# Changing an antibody Fv against a pentapeptide repeat protein

The target is a pentapeptide repeat-containing protein from Burkholderia cepacia.

Target sequence: MNDVDFSHSICLLAGSLNHCNVRRSKFAGANFDGRFLGVRFEDCDFEKSSLKSTALGSTCFLNCNFSGAKMNGAMARAAIFEKCSFDRANMKKAVLLGCTFNECTFDGAEFHNGSLVGCKFIGNRPSDAQLGNTMI

Starting Fv, numbered sequentially along each chain: VH: EVQLLESGGGLVQPGGSLRLSCAASGFTISSDNMSWVRQAPGKGLEWVSAINVFTRTTYYADSVKGRFTISRDNSKNTLYLQMNSLRDEDTAVYYCAKEKETDFHYYLDDWGQGTLVTVSS VL: DIQMTQSPSSLSASVGDRVTITCQASQDILSFLNWYQQRPGKAPKLLIFEAKKLHTGVPSRFSGSGSGTDFTFTISSLQPEDIATYYCQQGLGTHWTFGQGTKLEIK

Modelled complex:
Amino acid sequence: MNDVDFSHSICLLAGSLNHCNVRRSKFAGANFDGRFLGVRFEDCDFEKSSLKSTALGSTCFLNCNFSGAKMNGAMARAAIFEKCSFDRANMKKAVLLGCTFNECTFDGAEFHNGSLVGCKFIGNRPSDAQLGNTMI
Amino acid sequence: EVQLLESGGGLVQPGGSLRLSCAASGFTISSDNMSWVRQAPGKGLEWVSAINVFTRTTYYADSVKGRFTISRDNSKNTLYLQMNSLRDEDTAVYYCAKEKETDFHYYLDDWGQGTLVTVSS
Amino acid sequence: DIQMTQSPSSLSASVGDRVTITCQASQDILSFLNWYQQRPGKAPKLLIFEAKKLHTGVPSRFSGSGSGTDFTFTISSLQPEDIATYYCQQGLGTHWTFGQGTKLEIK
């Protein structure tokens, strides 16, 4: 799926994208519900989107923008984020398990009260203040 | 029908090496995550290694990290476990297993019959 | 790593008995817990996933409950074919761990 615009939509795409490649697509301000399994997102825009009810399994994000995204309470397992922005993202209570963050940015992001067990941060990481009491 | 057949086990001296194979049929190995799980004689199950085919990432238990390497050959539909610097505590039956995912929950639903590795002086 | 502690390590029960096995995680694993049965000389078999959900073809006498750190596996009416070792397994993160096992025997 390439060059699609779902900005500000209610995205019910869960399951329909499993094992797909999604490139250069816009999801800014979109509300997601459900689960993504084995999806690759390349050059996609999730700015200010809501992923609060979203679960991410074995999903890759390359050059994706999550700036200002609402990811509080989101769940991810074995996801890879490369060159993604999480600037100002709300990631409180997020349960991110075995994920990799390679060359990502976290300016103003909040991770309090969540879990990052098994996560790897390469090239940049959230500060201790941003992590708060998050389980590592 | 999913079938997994392990091979390559045998007797090896401490410090030696073996490569285990897991021939798969009934599914394409490039489409599903897989694990190696071992069981020492008379003992419980111990997860050893996994490969995530979607992220192309490999994972290892601390007890084998740096010594074992999981890999695959998609053209032969076969999973491998290269085991180096073997120790007495690596003596076990080694199972390969196929992961399944349902609603963000992962489990091992298809298992091979196992191959015995004995590390002995 | 997340440690999984099963209780008891072994038990004997009569046919028809209710059997309960517990599993405790060293940290909150939500509902990411699986139960496996291993008959003597056989490969393990999945019984329950997501703490409570029966895998396809598993008899209804098997059940699971719990979330967080404390989990329970129950056989409502023990049958002779249930002689096996039972394992819990946490599926949180990318490093999986099994409990040490519970060996079940028929009196």

Every structure and every shift in binding described here is a computed prediction, not a measurement.

## Glutamate in place of heavy Thr55, asparagine in place of heavy Tyr59

Each mutant is compared with the template, the best design so far, initially the starting Fv. Heavy Thr55 rests on target Ser58, Cys60 and Ile80, while heavy Tyr59 grazes target Ala78 and Gly98.

These changes are predicted to hurt binding. No reliable binding pose emerges, possibly because glutamate brings a charge to a largely nonpolar patch.

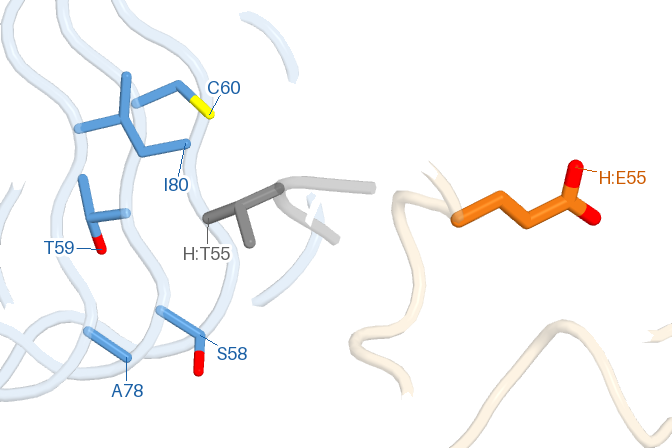
Glutamate in place of heavy Thr55, overlaid on the template's pose near target Ser58, Cys60 and Ile80, with the old side chain gray, the new orange and target residues blue. In every panel, a dashed line is a polar contact in that particular model; only those that persist from model to model count as bonds in the text.

## Isoleucine in place of heavy Phe104, phenylalanine in place of light Leu92

Heavy Phe104 lies against target Ala55, Leu56, Met75, Ala76 and Arg77. Light Leu92 touches target Leu97.

After these changes, predicted affinity is much higher, and this mutant becomes the template. Ile104 trades target Ala55 and Leu56 for Val95, and its backbone hydrogen-bonds to target Arg77. Phe92 spans target Leu97 and Val117. The salt bridge to target Arg35 passes from heavy Glu101 to Asp103. A compact side chain may let the heavy loop settle while the ring covers more hydrophobic surface, but their contributions cannot be separated.

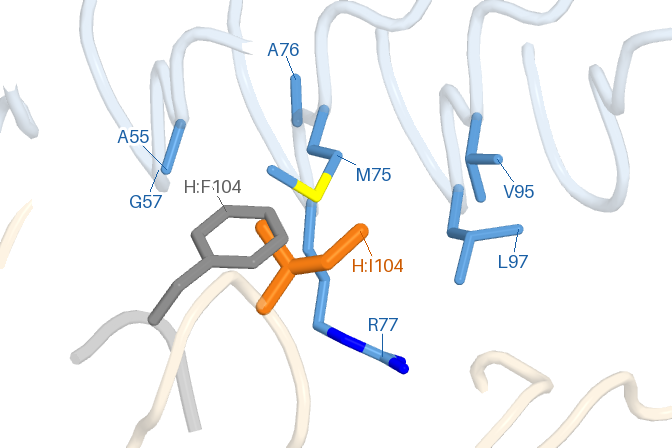
Isoleucine in place of heavy Phe104, with target Met75, Ala76, Arg77 and Val95.

## Lysine in place of heavy Glu101, tyrosine in place of heavy Asp103, arginine in place of light Gly91

Heavy Glu101 brushes target Leu37 and Gly57. Heavy Asp103 contacts target Met75 and pairs with Arg35, and light Gly91 makes a backbone hydrogen bond to target Arg77.

Introduce these changes and you get a steep decline in predicted binding, with no convincing pose. Removing acids and adding bases near target arginines probably turns attraction into repulsion.

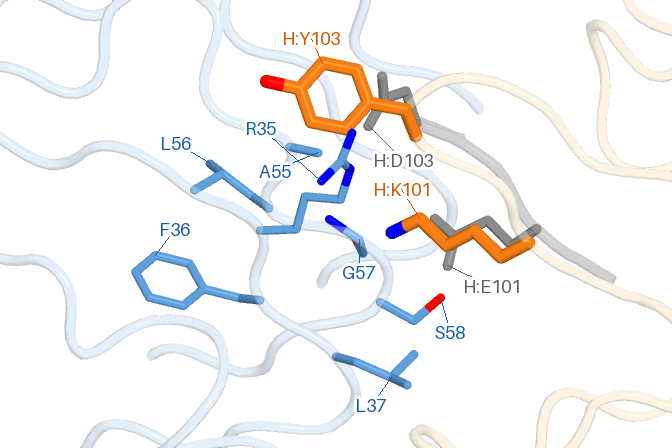
Tyrosine in place of heavy Asp103 and lysine in place of heavy Glu101, overlaid on the template's pose near target Arg35 and Leu37.

## Tyrosine in place of heavy Phe54, isoleucine in place of heavy Thr55, tyrosine in place of light Leu30

Heavy Phe54 covers target His19, Leu37, Gly38 and Ser58. Heavy Thr55 meets target Ser58 and Ile80, and light Leu30 meets target Val95 and Met135.

If these changes are applied, binding is expected to go up, so all three enter the template. Both tyrosines keep their predecessors' partners, Ile55 adds target Ala78, and heavy Glu101 settles against target Leu37. Fuller nonpolar coverage is a plausible reason.

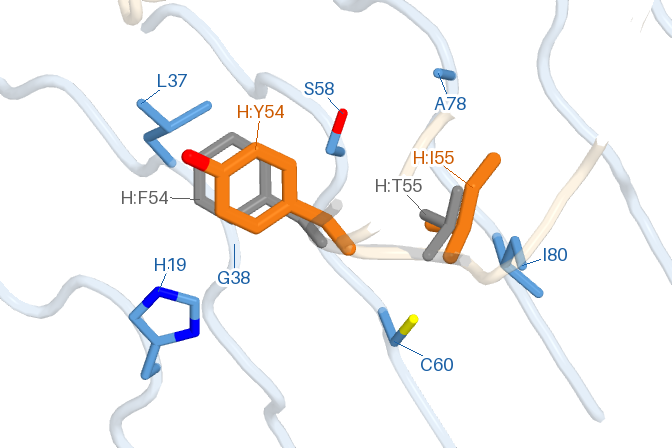
Tyrosine in place of heavy Phe54 and isoleucine in place of heavy Thr55, with target His19, Ser58, Ala78 and Ile80.

## Threonine in place of heavy Ile104, threonine in place of light Gly93

Heavy Ile104 sits on target Met75, Ala76 and Arg77. Both it and light Gly93 hydrogen-bond to that arginine through their backbones.

Once these changes are made, the modelled interaction is badly undermined, and the pose is uncertain. Threonine may be too polar at heavy 104, too bulky at light 93, or both.

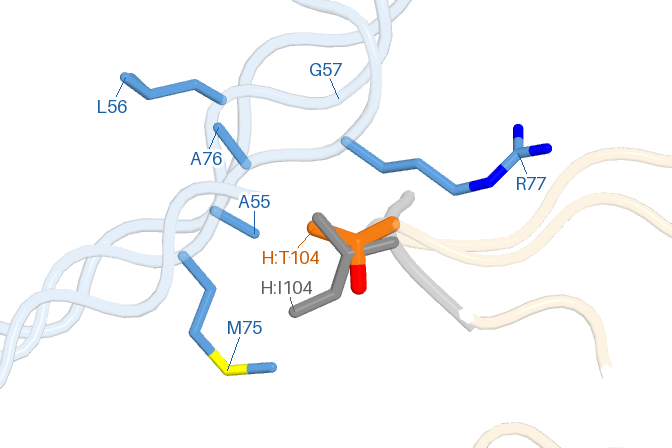
Threonine in place of heavy Ile104, with target Met75, Ala76 and Arg77.

## Alanine in place of heavy Ser31, tryptophan in place of light Tyr30, valine in place of light Phe92

Heavy Ser31 has no lasting contact. Light Tyr30 touches target Val95 and Met135, and light Phe92 touches target Leu97 and Val117.

With these changes in place, the target is predicted to be engaged far worse than by the template. Trp30 trades target Met135 for Ser115, Val92 misses target Val117, and light Gly91 and Gly93 lose their hydrogen bonds to target Arg77. Shrinking position 92 may unseat that loop.

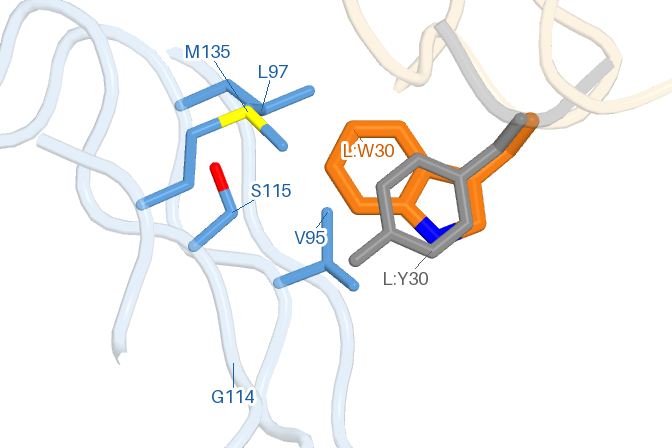
Tryptophan in place of light Tyr30, with target Val95, Ser115 and Met135.

## Lysine in place of heavy Thr102, tyrosine in place of light Phe32

Heavy Thr102 skims target Leu37, while light Phe32 leans on target Arg77 and Leu97.

These changes hurt predicted binding severely. Lys102 finds no steady partner, and Tyr32 only grazes target Met75 and Leu97. The hydroxyl may push the ring off its patch, and the added positive charge may contribute.

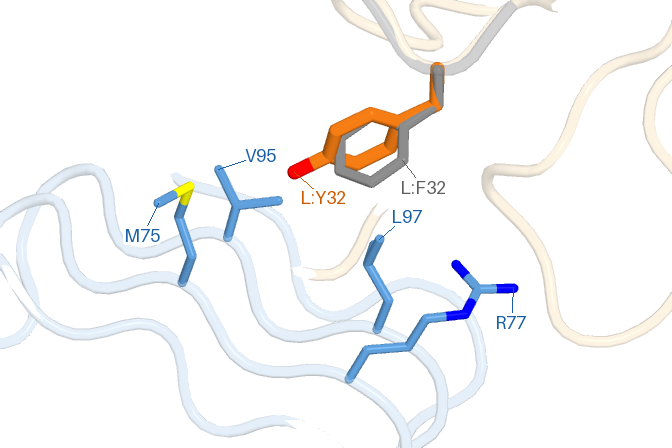
Tyrosine in place of light Phe32, with target Met75, Arg77 and Leu97.

## Aspartate in place of heavy Asn52, tyrosine in place of light Phe92

Heavy Asn52 hydrogen-bonds to target Ser58. Light Phe92 covers target Leu97 and Val117.

After these changes, computed affinity is much lower, with no dependable pose. Both preserve shape fairly well, so the cost may lie in burying a new charge or hydroxyl.

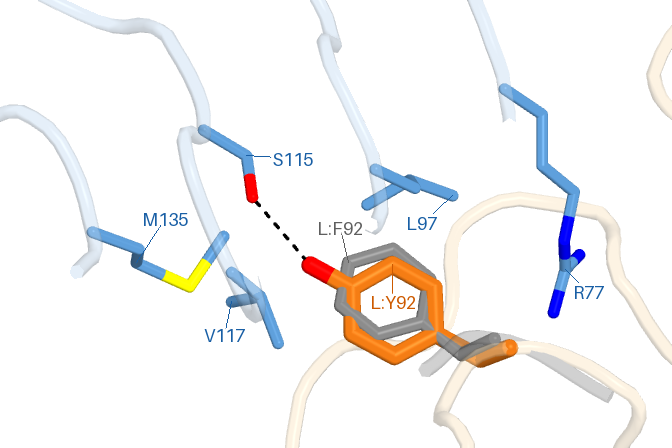
Tyrosine in place of light Phe92, with target Leu97 and Val117.

## Asparagine in place of heavy Tyr54, isoleucine in place of light Phe92

Heavy Tyr54 spans target His19, Leu37, Gly38 and Ser58, and light Phe92 bridges target Leu97 and Val117.

Introduce this pair and you get a large decline in modelled binding, without a credible pose. Giving up both rings probably sacrifices too much nonpolar contact.

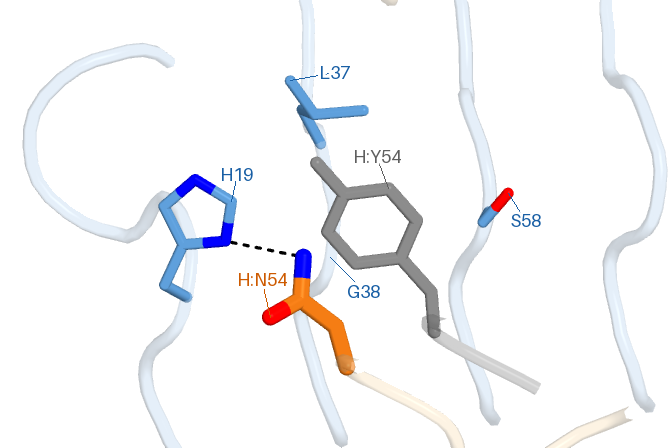
Asparagine in place of heavy Tyr54, with target His19, Leu37, Gly38 and Ser58.

## Phenylalanine in place of light Tyr30, isoleucine in place of light Gly93

Light Tyr30 contacts target Val95 and Met135, and the backbone of light Gly93 bonds to target Arg77.

If these changes are applied, predicted binding goes down sharply. Phe30 loses target Met135, while Ile93 touches target Val117 and Gly118 but forfeits the hydrogen bond. Heavy Tyr54 and Glu101 also leave target Leu37, suggesting that the whole Fv shifts.

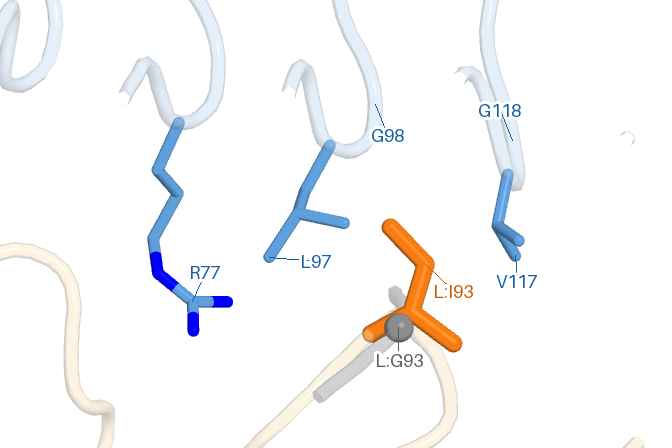
Isoleucine in place of light Gly93, with target Arg77, Val117 and Gly118.

## Glutamine in place of heavy Tyr54, tyrosine in place of light Phe32

Heavy Tyr54 lies over target His19, Leu37, Gly38 and Ser58. Light Phe32 meets target Arg77 and Leu97.

Once these changes are made, the predicted interaction is greatly undermined. Gln54 gains a hydrogen bond to target His19 but loses Leu37, and Tyr32 keeps only target Leu97. Both mutants carrying Tyr32 fare poorly, which casts suspicion on its hydroxyl without isolating it.

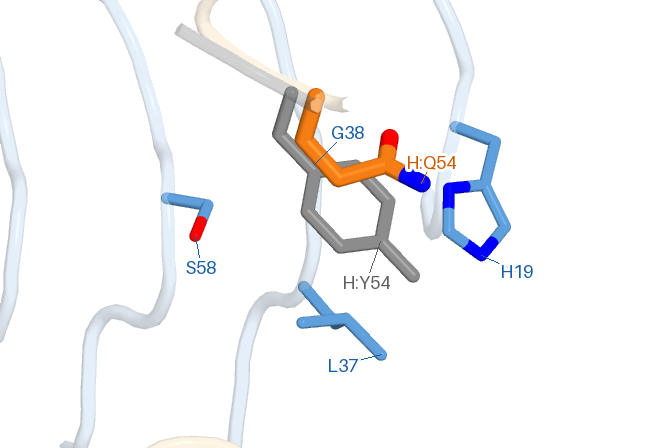
Glutamine in place of heavy Tyr54, with target His19, Gly38 and Ser58.

## Proline in place of heavy Lys100, threonine in place of light His95

Neither original residue touches the target consistently.

With these changes in place, the target is engaged about as well as by the template in the prediction, and the template stays. The new residues make no steady contact either, which probably explains the tolerance. Heavy Glu101 gains a hydrogen bond to target His19 and heavy Ile104 reaches target Ala55, to no evident benefit.

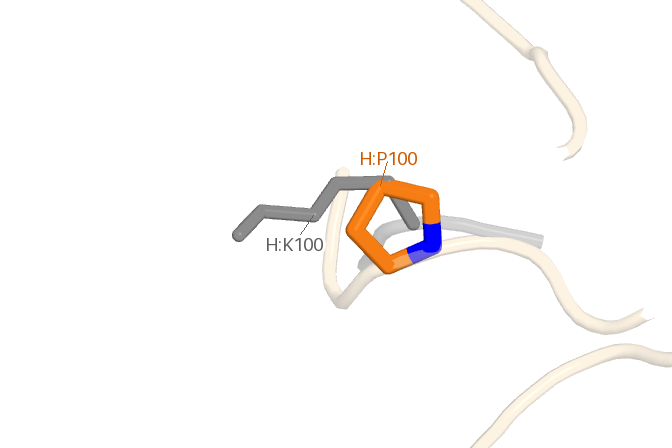
Proline in place of heavy Lys100, with no target residue near enough to draw.

## Alanine in place of heavy Tyr106, valine in place of light Phe92

Heavy Tyr106 rests against target Arg77, and light Phe92 against target Leu97 and Val117.

These changes are expected to hurt binding. Ala106 hardly reaches the arginine, and Val92 again misses target Val117. Heavy Ile104 and light Gly91 lose their backbone bonds to target Arg77, so the rings may help position both loops around it.

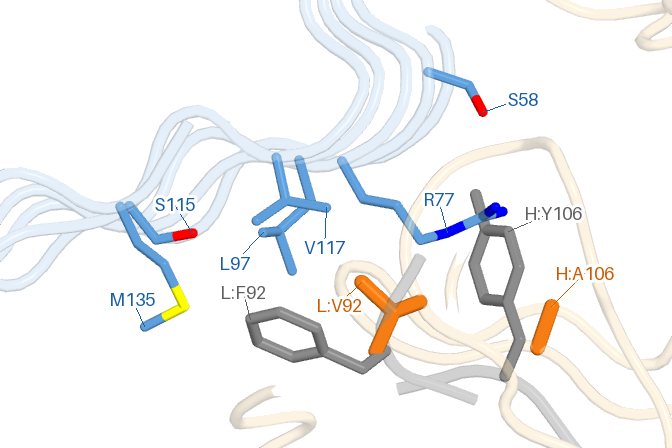
Valine in place of light Phe92 and alanine in place of heavy Tyr106, with target Arg77, Leu97 and Val117.

## Glycine in place of heavy Ile55, arginine in place of heavy Asp103

Heavy Ile55 covers target Ser58, Ala78 and Ile80. Heavy Asp103 touches target Ala55 and forms the salt bridge to Arg35.

After these changes, predicted affinity is far lower, and no pose can be trusted. Glycine removes a hydrophobic side chain, and the new arginine would likely repel target Arg35.

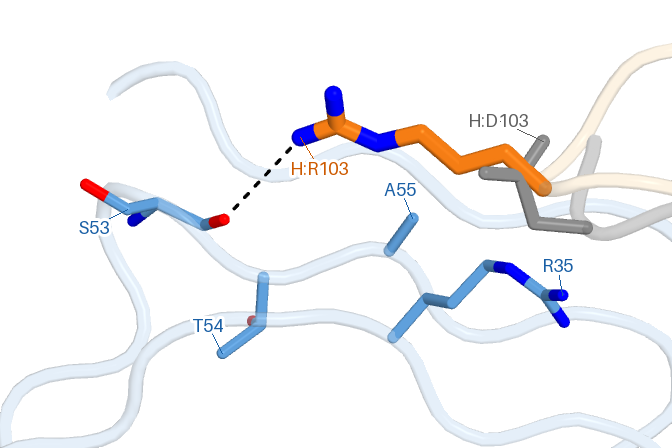
Arginine in place of heavy Asp103, with target Arg35 and Ala55.

## Isoleucine in place of heavy Tyr54, glutamine in place of light Asp28

Heavy Tyr54 contacts target His19, Leu37, Gly38 and Ser58, while light Asp28 contacts target Met135.

Introduce these changes and you get an improvement in predicted binding, making this mutant the template. Ile54 keeps only target Ser58, and Gln28 stays on target Met135. Target Arg77 loses its bond to light Gly91 but gains a salt bridge from heavy Glu99 and a backbone hydrogen bond from heavy Asp103. That rearrangement may outweigh the lost ring contacts, and neutral glutamine may suit methionine better.

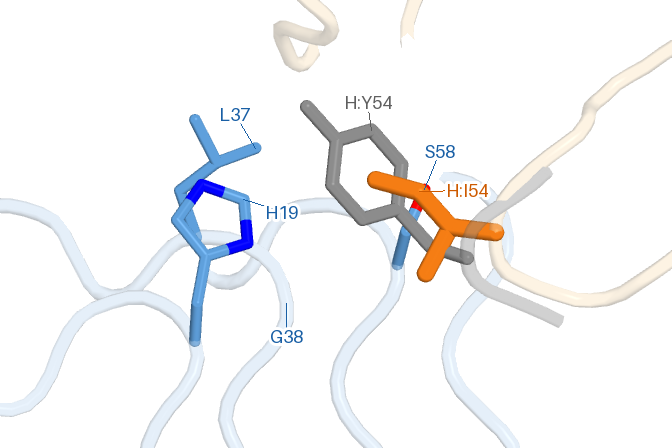
Isoleucine in place of heavy Tyr54, with target His19, Leu37, Gly38 and Ser58.

## Tyrosine in place of heavy Ile54, isoleucine in place of light Gly93

Heavy Ile54 touches target Ser58, and light Gly93 now just brushes target Leu97 and Val117.

If these changes are applied, binding is predicted to go down. Tyr54 regains target His19 and Gly38, and Ile93 presses on target Leu97 and Val117, but heavy Asp103 loses its backbone bond to target Arg77. Added bulk may disturb the fit around that arginine.

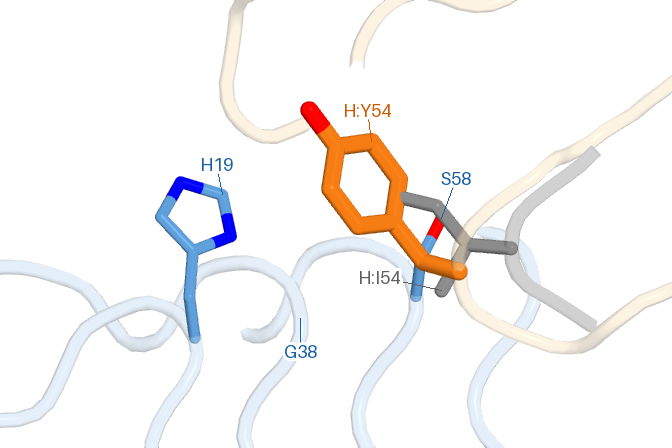
Tyrosine in place of heavy Ile54, with target His19, Gly38 and Ser58.

## Tyrosine in place of heavy Ile54, leucine in place of heavy Tyr106, isoleucine in place of light Gly93

Heavy Ile54 meets target Ser58. Heavy Tyr106 only grazes target Arg77, as light Gly93 does target Leu97 and Val117.

Once these changes are made, the computed interaction is severely undermined, with no reliable pose. Only Leu106 distinguishes this mutant from the previous one, so Tyr106 seems to matter more than its slight contact explains, perhaps by supporting its loop.

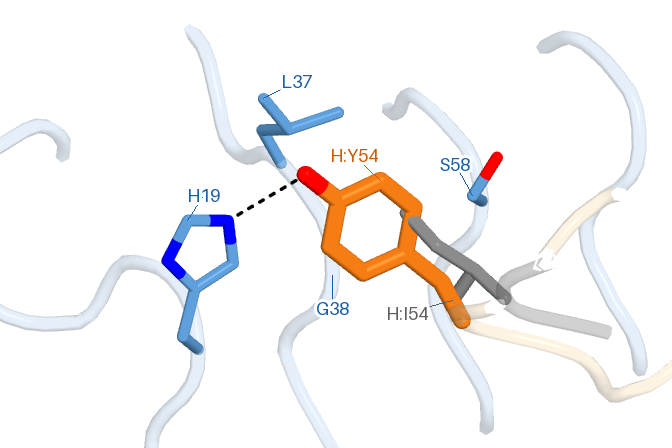
Tyrosine in place of heavy Ile54, with target His19, Leu37, Gly38 and Ser58.

## What the target wants from a binder

The best design carries heavy Ile54, Ile55 and Ile104 with light Gln28, Tyr30 and Phe92. It is predicted to bind far better than the starting Fv, though its modelled interface is only moderately certain.

Final Fv: VH: EVQLLESGGGLVQPGGSLRLSCAASGFTISSDNMSWVRQAPGKGLEWVSAINVIIRTTYYADSVKGRFTISRDNSKNTLYLQMNSLRDEDTAVYYCAKEKETDIHYYLDDWGQGTLVTVSS VL: DIQMTQSPSSLSASVGDRVTITCQASQQIYSFLNWYQQRPGKAPKLLIFEAKKLHTGVPSRFSGSGSGTDFTFTISSLQPEDIATYYCQQGFGTHWTFGQGTKLEIK

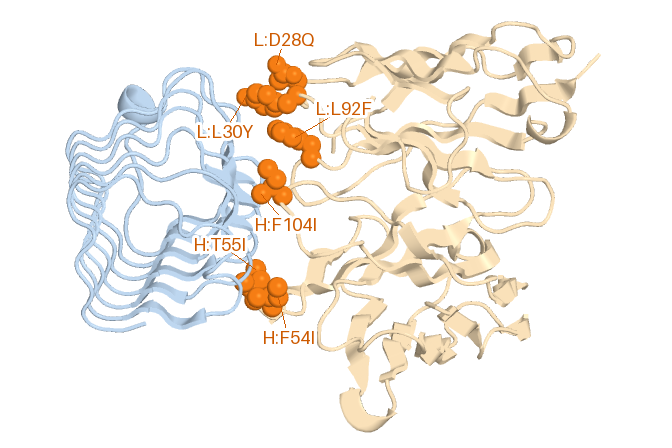
The final complex, with the target pale blue, the binder pale orange and side chains that differ from the start as orange spheres.

Because changes come in groups, single-position preferences are inferences. The predictions favor acids facing the target's arginines: heavy Asp103 for Arg35 and heavy Glu99 for Arg77. Target Arg77 also takes backbone hydrogen bonds from heavy Asp103 and Ile104, the latter a branched hydrophobic residue seated on target Ala55, Met75 and Ala76. Around target Ser58, they favor a hydrogen bond from heavy Asn52, with isoleucines at heavy 54 and 55, the second reaching target Ala78 and Ile80.

On the light chain, the predictions favor rings over hydrophobic surface: Tyr30 on target Val95 and Met135, Phe32 on target Met75, Val95 and Leu97, and Phe92 on target Leu97 and Val117. Light Gln28 adds a neutral contact with target Met135.

They disfavor positive charge near the arginines, small or charged residues at heavy 55, a hydroxyl on light Phe32 or Phe92, smaller side chains at light 92 or heavy 106, and branched replacements for light Gly93.